The target is a bacterial protein containing an OmpR/PhoB-type domain, the DNA-binding fold of many response regulators. The site combines a largely helical surface with neighbouring loops and carries both hydrophobic and charged side chains.

Target sequence: MNGREVKLTRKEFDLLADLLRNRGRVQRRERLLQRVWGYEYPGETRTVDVHVRRLRKKLGPPADDWIETVVGVGYRVRAGD

The starting binder is an antibody Fv with heavy and light chains: VH: EVQLLESGGGLVQPGGSLRLSCAASGFTFSEYHMMWVRQAPGKGLEWVSGISFDGSITVYADSVKGRFTISRDNSKNTLYLQMNSLRAEDTAVYYCAYESFLGGQYVGFGIWGQGTMVTVSS VL: DIQMTQSPSTLSASVGDRVTITCRASQSVYSDLAWYQQKPGKAPKLLIYKASSLLSGVPSRFSGSGSGTEFTLTISSLQPDDFATYYCQQYGDSWTFGQGTKVEIK

Co-folded model of the target and the binder:
Amino acid sequence: MNGREVKLTRKEFDLLADLLRNRGRVQRRERLLQRVWGYEYPGETRTVDVHVRRLRKKLGPPADDWIETVVGVGYRVRAGD
Amino acid sequence: EVQLLESGGGLVQPGGSLRLSCAASGFTFSEYHMMWVRQAPGKGLEWVSGISFDGSITVYADSVKGRFTISRDNSKNTLYLQMNSLRAEDTAVYYCAYESFLGGQYVGFGIWGQGTMVTVSS
Amino acid sequence: DIQMTQSPSTLSASVGDRVTITCRASQSVYSDLAWYQQKPGKAPKLLIYKASSLLSGVPSRFSGSGSGTEFTLTISSLQPDDFATYYCQQYGDSWTFGQGTKVEIK
């Protein structure tokens, strides 16, 4: 993190913070959906994908490389060490 | 018993600076995202800023961006708000709060401090 | 930015009355809405989350309903302890509060 000002929505903030809490471990889309959006979500895990794309755009380089897509599974923040 | 206690409010001139503190006890502070919310006299609530559990992510309302800096010291169970370039519009009671979850579901700001008054006046 | 508008601004009622407060969002917030109670000189207190779920310890006379852009808080039988200002808060894209509704007892 380079300390820059970033305007995040609550869901973007909570999503990024959840990935950081679980740094290095793949977080399944279904679990991210439940923890950030709650159980009542009637649609699909695509909502997670949309918010990760928004996060990457808002954070920009190099932070956008820290959030890795694990194809078919979900997302993780790269272990920094 | 969970408690949040704000301090550091007072009277300051426009353009001045002030640092607010929020002392936490009765819970594992380092596991919670923390927020500042303010309320101008006779007015409604306005979210000001938030910081993630580990301090790595900070967010700000547009009205304070570039002037306020949120921070935390998890070793001291303390949340801070550094307020610079203060304006009359910043006059308010400032509350600290944390985001609450129940069974993994977000439920809003479940615990609030009692607030500290900041008055910005010539 | 999603704006939250509450109505009415002030409401006068008698003990025992059914009271309804409305909150309207400028865009859909789905069910990501909370209600808070605030008494003079005190911090806000969370009552309802996810539009309709009562927080533990909140009296059952409080209920919430709605989704999308229209939400209501209902107090089924107003008690003296319910004299306060009530705020809705959307948490769908940010942490935006409504302007508040002051409930005064006649």
């Amino acid at each position: 993190m380079n300390g820059r000002e970033v305007k995040l929505t609550r869901k973007e903030f909570d999503l990024l913070a959840d990935l950081l809490r679980n740094r290095g471990r793949v977080q399944r889309r279904e679990r991210l959906l439940q923890r950030v959006w709650g159980y009542e979500y009637p649609g699909e895990t695509r909502t997670v994908d949309v918010h990760v794309r928004r996060l990457r755009k808002k954070l920009g380089p190099p932070a956008d490389d820290w959030i890795e897509t694990v194809v078919g599974v979900g997302y993780r923040v790269r272990a920094g060490d | 018993e969970v408690q949040l206690l704000e301090s550091g409010g007072g009277l300051v001139q426009p353009g001045g600076s002030l640092r607010l503190s929020c002392a936490a006890s009765g819970f594992t502070f380092s596991e919670y995202h923390m927020m500042w919310v303010r309320q101008a006299p006779g007015k409604g609530l306005e979210w000001v800023s938030g910081i993630s559990f580990d301090g790595s992510i900070t967010v700000y309302a547009d009205s304070v961006k570039g002037r306020f800096t949120i921070s935390r010291d998890n070793s001291k169970n303390t949340l801070y708000l550094q307020m610079n370039s203060l304006r009359a519009e910043d006059t308010a009671v400032y509350y600290c709060a944390y985001e609450s979850f129940l069974g993994g579901q977000y439920v809003g700001f479940g615990i609030w401090g009692q607030g500290t008054m900041v008055t910005v006046s010539s | 930015d999603i704006q939250m508008t509450q109505s009415p601004s002030t409401l006068s009622a008698s003990v025992g009355d059914r009271v309804t407060i409305t909150c309207r969002a400028s865009q859909s917030v789905y069910s990501d809405l909370a209600w808070y109670q605030q008494k003079p000189g005190k911090a806000p207190k969370l009552l309802i989350y996810k539009a309709s779920s009562l927080l533990s310890g909140v009296p059952s006379r409080f209920s919430g309903s709605g989704s999308g852009t229209e939400f209501t808080l209902t107090i089924s039988s107003l008690q003296p302890d319910d004299f306060a200002t009530y705020y809705c808060q959307q948490y769908g894209d940010s942490w935006t509060f409504g302007q508040g509704t002051k409930v005064e007892i006649k």

Numbering is sequential along each chain rather than by an antibody scheme. All structures and outcomes here come from a prediction model, and real binding may differ.

At the start, heavy His33, Met35, Ser52, Ile57 and Val59 surround target Phe13, as does light Trp95. Light CDR3 hydrogen-bonds to target Arg10 and Lys11, and light aspartates pair with target Lys7 and Lys11. Each variant is compared with the incumbent, the best design so far.

## Variant 1

What do heavy Ser56Ile and Leu102Arg do to the starting design?

Prediction: Computed binding goes up. Heavy Ser56, in CDR2, only grazes target Met1 and Leu20, whereas Ile56 forms backbone hydrogen bonds with target Gly3 and Arg4. Isoleucine favors an extended backbone, which may help this pairing. Heavy position 102, in CDR3, has no lasting contact before or after, and heavy Tyr106 loses its packing on target Arg10. The contacts point to Ile56, but neither mutation is tested alone. Both are carried forward.

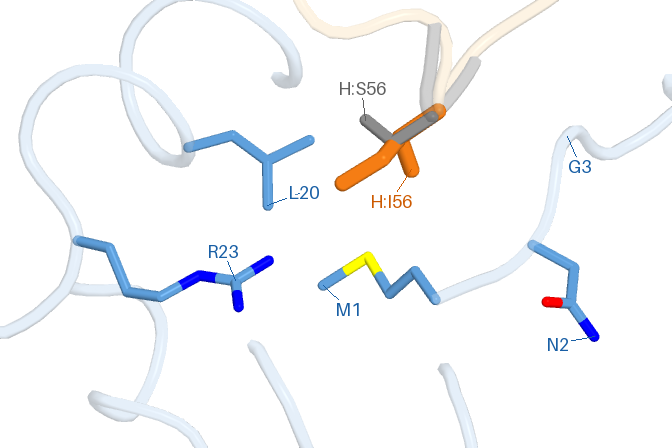
Heavy Ser56Ile is shown near target Met1, Gly3 and Leu20, with the old side chain gray, the new one orange and target residues blue. In every panel, a dashed line is a polar contact in that particular model; some don't hold up in repeat predictions, and the text doesn't count them.

## Variant 2

How does the design fare with heavy Gly55Gln and Val59Leu plus light Tyr30Ile and Asp32Glu?

Prediction: It is inferior by the score, so the incumbent stays. Heavy Leu59 packs on target Leu8 and Phe13 as valine does, while heavy position 55 loses a faint touch on target Gly3. In light CDR1, the longer Glu32 adds a salt bridge with target Arg10 to the one with Lys11, but Ile30 gives up tyrosine's packing on target Tyr41. Heavy Tyr106 regains target Arg10, and light Lys50 loses its hydrogen bond to the target Trp37 backbone. The losses may outweigh the gains, though no single mutation can be blamed.

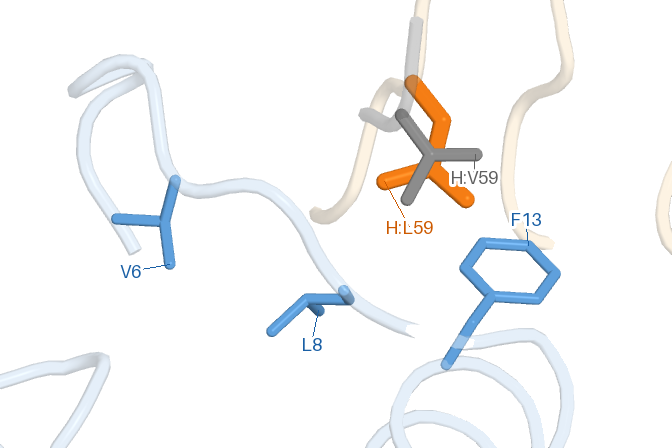
Heavy Val59Leu is shown beside target Val6, Leu8 and Phe13.

## Variant 3

What follows from light Tyr30Phe and Lys50Arg?

Prediction: Computed binding is essentially unchanged, and neither mutation is kept. Light Phe30 loses the contact with target Tyr41. Light Arg50, in CDR2, trades the hydrogen bond to the target Trp37 backbone for a salt bridge with target Glu40, and heavy Gly66 gains a hydrogen bond to target Glu5. These exchanges may cancel, or the contacts may contribute little.

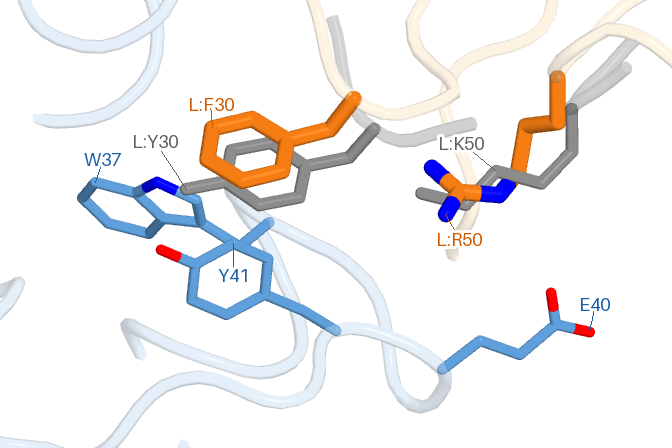
Light Lys50Arg and Tyr30Phe are shown with target Trp37, Glu40 and Tyr41.

## Variant 4

What happens when heavy His33Met, Thr58Asn and Glu99Asn join light Asp32Ala?

Prediction: The set is predicted to weaken binding greatly and is dropped. The model cannot place this variant reliably, so only the old contacts offer clues. Heavy His33 packs on target Phe13, heavy Thr58 hydrogen-bonds to the target Arg4 backbone, and light Asp32 pairs with target Lys11, a salt bridge alanine cannot make. Heavy Asn99 should relieve a like-charge encounter with target Asp14, but any benefit is apparently overwhelmed.

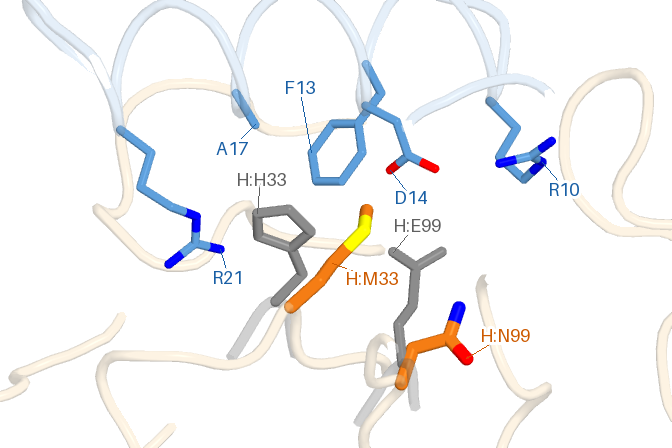
Heavy His33Met and Glu99Asn are overlaid on the incumbent's pose near target Arg10, Phe13 and Asp14.

## Variant 5

What is the effect of light Trp95Ser alone?

Prediction: Computed binding falls sharply, and tryptophan stays. Light Trp95, in CDR3, packs on both target Arg10 and Phe13; with serine, no dependable pose emerges. A broad indole ring can cover an arginine side chain and an aromatic ring at once, which serine is too small to do. Its loss probably hollows out the centre of the interface.

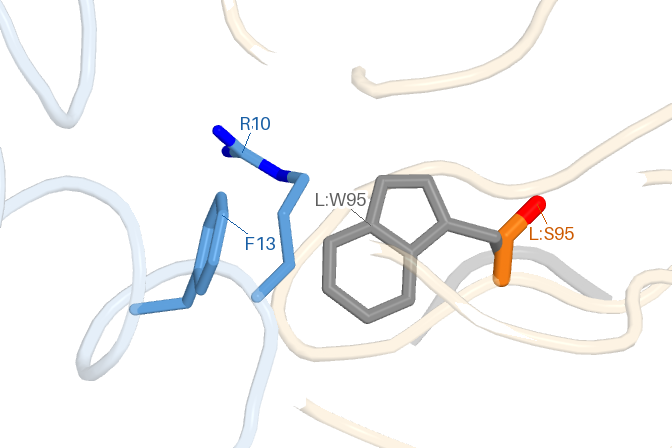
Light Trp95Ser is overlaid on the incumbent's pose beside target Arg10 and Phe13.

## Variant 6

How do heavy Ser52Trp, Phe53Tyr and Ile56Ser perform together with light Tyr30Phe?

Prediction: The variant is far inferior by the score and is set aside. Its placement is uncertain. In the incumbent's heavy CDR2, Ser52 sits against target Phe13, Phe53 packs on target Arg21, and Ile56 pairs with the backbone of target Gly3 and Arg4. Serine at heavy 56 is compatible with the starting pose, and light Phe30 appears in a neutral variant. Crowding by heavy Trp52 is therefore a plausible cause, though it is not isolated.

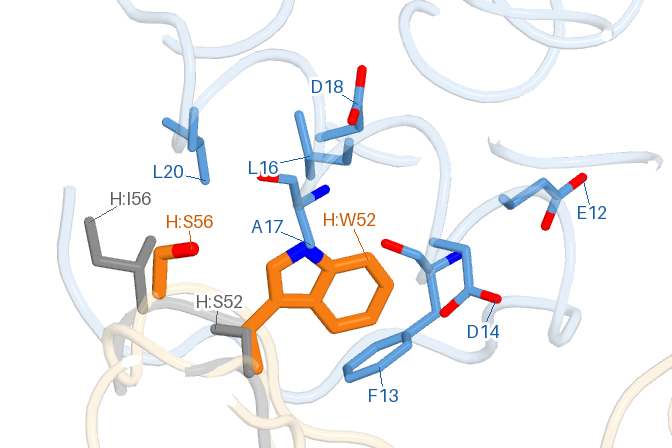
Heavy Ser52Trp and Ile56Ser are overlaid on the incumbent's pose near target Phe13, Leu16, Ala17 and Leu20.

## Variant 7

What does heavy Gln105Pro do by itself?

Prediction: It is predicted to strengthen binding and enters the incumbent. Heavy Gln105, in CDR3, has no persistent partner, while proline brushes target Gln34, Arg35, Gly38 and Tyr39. Heavy Phe53 also gains packing on target Ala17, and heavy Tyr106 returns to target Arg10. Proline restricts the backbone, so it may help more by shaping the loop than through its own light contacts.

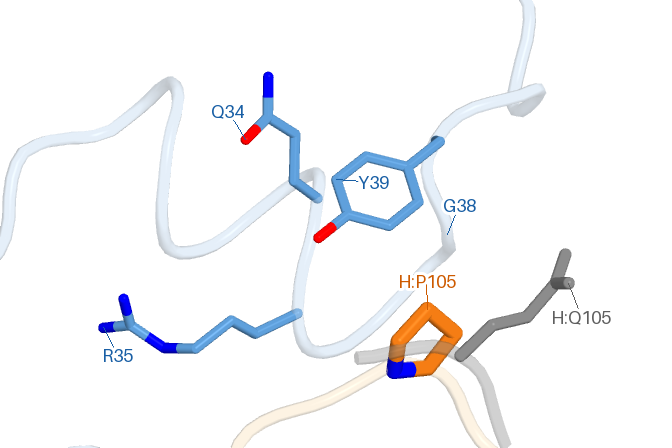
Heavy Gln105Pro is shown near target Gln34, Arg35, Gly38 and Tyr39.

## Variant 8

Where do heavy His33Asn and Asp54Asn leave the design?

Prediction: It is about level by the score, and the incumbent stands. Heavy Asn33, in CDR1, still packs on target Phe13, and heavy Asn54 skims target Leu20 as aspartate does. Heavy Met35 gains contact with target Phe13, while heavy Ile56 loses packing on target Leu20. Neither the histidine ring nor the aspartate charge appears essential.

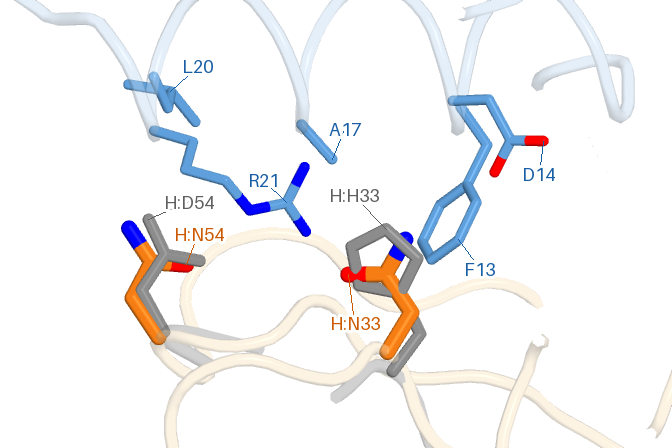
Heavy His33Asn and Asp54Asn are shown with target Phe13, Ala17, Leu20 and Arg21.

## Variant 9

What comes of light Gly92Asp on its own?

Prediction: Computed binding hardly moves, so glycine remains. Light Asp92, in CDR3, keeps the backbone hydrogen bond to target Lys11 and adds a salt bridge with it. That lysine already has an acidic partner in light Asp32, and a second may barely repay the cost of shedding water.

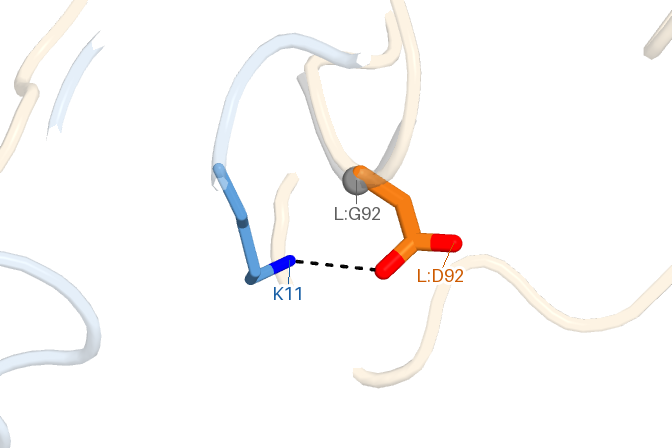
Light Gly92Asp is shown beside target Lys11.

## Variant 10

What results from heavy Phe53Trp and Gly103Lys with light Gly92Glu and Asp93Ser?

Prediction: Computed binding goes down steeply, and all four are discarded. Heavy Trp53 keeps phenylalanine's contact with target Arg21 but loses Ala17, perhaps because the larger ring fits poorly. Heavy position 103 shifts from grazing target Arg35 to grazing Arg21, bringing a lysine near a like charge. Light Glu92 adds a salt bridge with target Lys11 and light Ser93 retains the backbone bond with target Arg10, but light Tyr91 stops packing on that arginine. Several causes are possible.

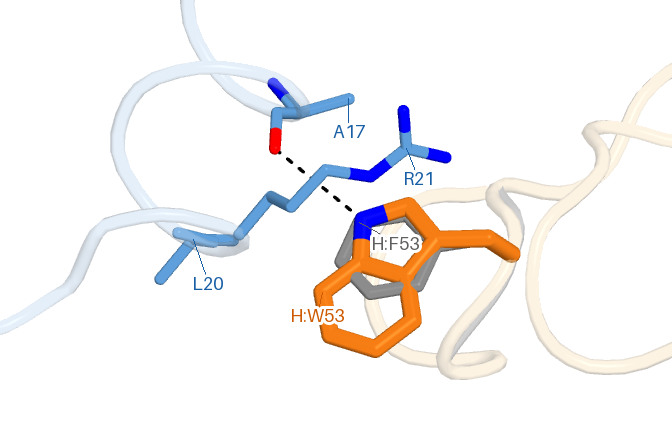
Heavy Phe53Trp is shown against target Ala17, Leu20 and Arg21.

## Variant 11

How does the design respond to heavy Asp54Ile and Pro105Tyr?

Prediction: The pair is predicted to weaken binding severely and is not adopted. No trustworthy pose remains. Heavy Asp54 only skims target Leu20 and heavy Pro105 lightly meets the target around Arg35, so lost contacts explain little. Tyrosine may crowd that surface or relax CDR3, and isoleucine may distort a CDR2 turn that accepts aspartate or asparagine.

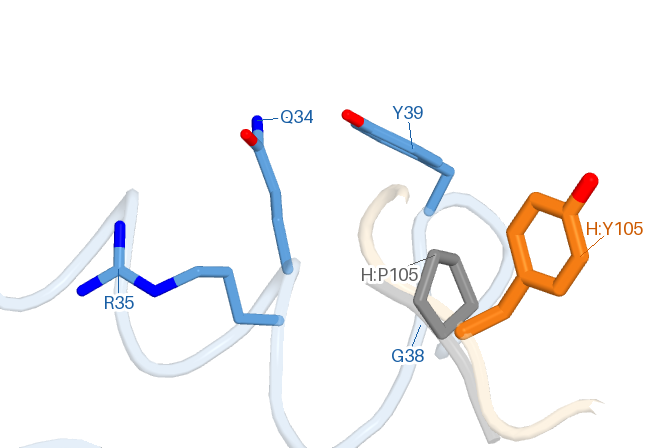
Heavy Pro105Tyr is shown near target Gln34, Arg35, Gly38 and Tyr39.

## Variant 12

What do heavy Ser52Ala and Tyr106Phe yield alongside light Tyr91Phe and Gly92Asp?

Prediction: This variant is superior by the score and becomes the incumbent. Three mutations remove hydroxyl groups. Heavy Ala52 still packs on target Phe13 and heavy Phe106 on target Arg10, while light Phe91 keeps its backbone hydrogen bond to that arginine but loses its packing. Light Asp92 again adds a salt bridge with target Lys11. Heavy Pro105 now packs on target Arg35 and Val36, and heavy Glu99 no longer sits close to target Asp14. Burying fewer polar groups may allow a better fit. Since Asp92 is neutral alone, the gain probably involves the other mutations.

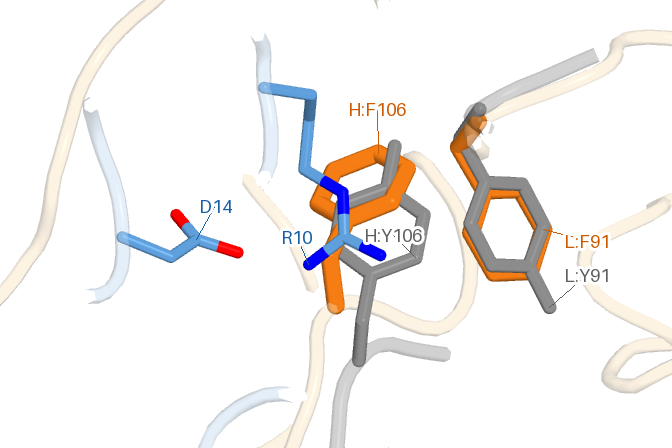
Light Tyr91Phe and heavy Tyr106Phe are shown with target Arg10 and Asp14.

## Variant 13

What is the result of heavy Asp54Asn with light Tyr30Ser?

Prediction: The two are predicted to leave binding much the same, and neither is retained. Heavy Asn54 still grazes target Leu20 but no longer Arg23, and light Ser30 loses a faint touch on target Tyr41. A like-charge approach between heavy Arg102 and target Arg21 disappears, as does heavy Pro105's packing on target Val36. Both mutated positions seem peripheral.

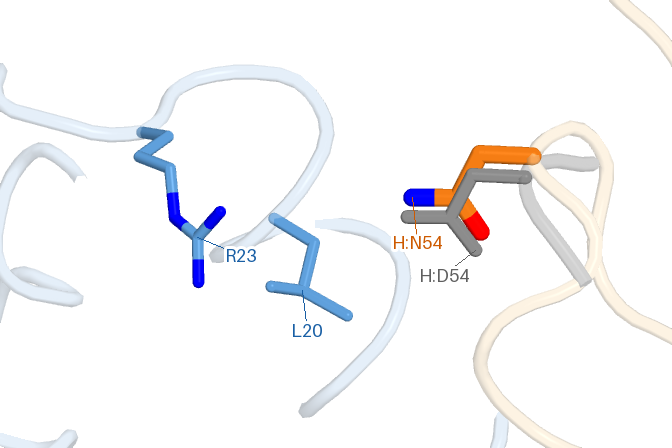
Heavy Asp54Asn is shown near target Leu20 and Arg23.

## Variant 14

What happens with heavy Phe53Leu and Phe106Leu?

Prediction: Computed binding drops substantially, so both phenylalanines stay. Heavy Phe53 spans target Ala17, Leu20 and Arg21, whereas leucine reaches only Arg21. Heavy Leu106 loses target Arg10. Heavy Glu31 also loses its hydrogen bond to target Arg21 and heavy Ile56 its packing on target Leu20, although heavy Gly66 gains a bond to target Glu5. Flat rings probably suit these arginine-bearing surfaces better than branched side chains, but the two effects cannot be separated.

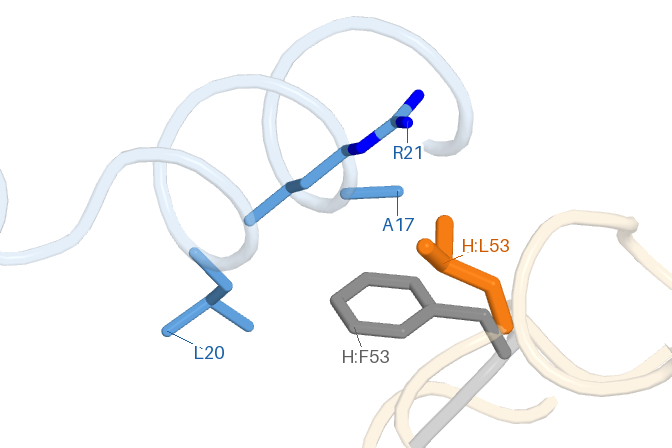
Heavy Phe53Leu is shown against target Ala17, Leu20 and Arg21.

## Variant 15

How do heavy Ile57Lys and light Ser94Ile affect the design?

Prediction: By the score the variant is greatly inferior, and the incumbent holds. The model finds no convincing placement. Heavy Ile57 nestles among target Phe13, Leu16, Ala17 and Leu20, where lysine would bury a charge in hydrophobic surroundings. That is the likelier cause, although light Ile94 also adds bulk where serine just reaches target Arg10.

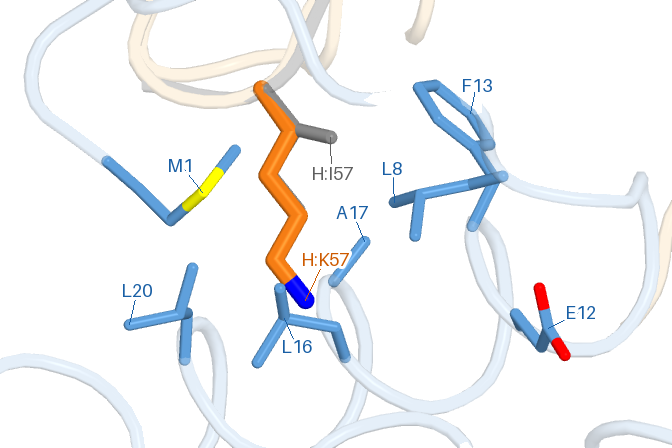
Heavy Ile57Lys is overlaid on the incumbent's pose near target Phe13, Leu16, Ala17 and Leu20.

## What the target wants

The best design is variant 12, which has a confidently modelled interface and is far superior to the start by the score. It carries heavy Ser52Ala, Ser56Ile, Leu102Arg, Gln105Pro and Tyr106Phe, with light Tyr91Phe and Gly92Asp.

Final sequence: VH: EVQLLESGGGLVQPGGSLRLSCAASGFTFSEYHMMWVRQAPGKGLEWVSGIAFDGIITVYADSVKGRFTISRDNSKNTLYLQMNSLRAEDTAVYYCAYESFRGGPFVGFGIWGQGTMVTVSS VL: DIQMTQSPSTLSASVGDRVTITCRASQSVYSDLAWYQQKPGKAPKLLIYKASSLLSGVPSRFSGSGSGTEFTLTISSLQPDDFATYYCQQFDDSWTFGQGTKVEIK

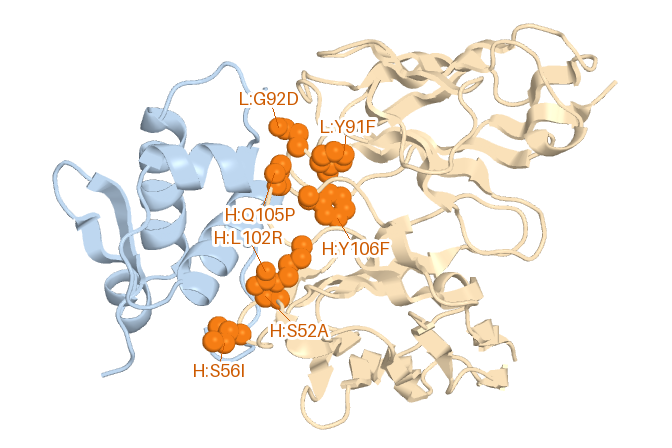
The final complex is shown with the target pale blue, the binder pale orange and side chains that differ from the start as orange spheres.

The predictions favor close hydrophobic cover of target Phe13, Leu16, Ala17 and Leu20. That means aliphatic side chains at heavy 56, 57 and 59, a small residue at heavy 52, and phenylalanine at heavy 53 reaching to target Arg21. Around target Arg10 they favor aromatic rings at light 95 and heavy 106, with proline at heavy 105 against target Arg35 to Gly38. Light Trp95 and heavy Pro105 have the clearest support, from single mutations.

The favored design also keeps the backbone hydrogen bonds of light 91 to 93, and acidic partners for target Lys7, Arg10 and Lys11, though extra salt bridges bring no clear predicted gain. Light 30 and heavy 33 and 54 tolerate some substitutions. The predictions argue against shrinking light 95 and, less certainly because the mutations come in groups, against bulk at heavy 52, charge at heavy 57, and replacing heavy Phe53, Pro105 or Phe106 with differently shaped side chains.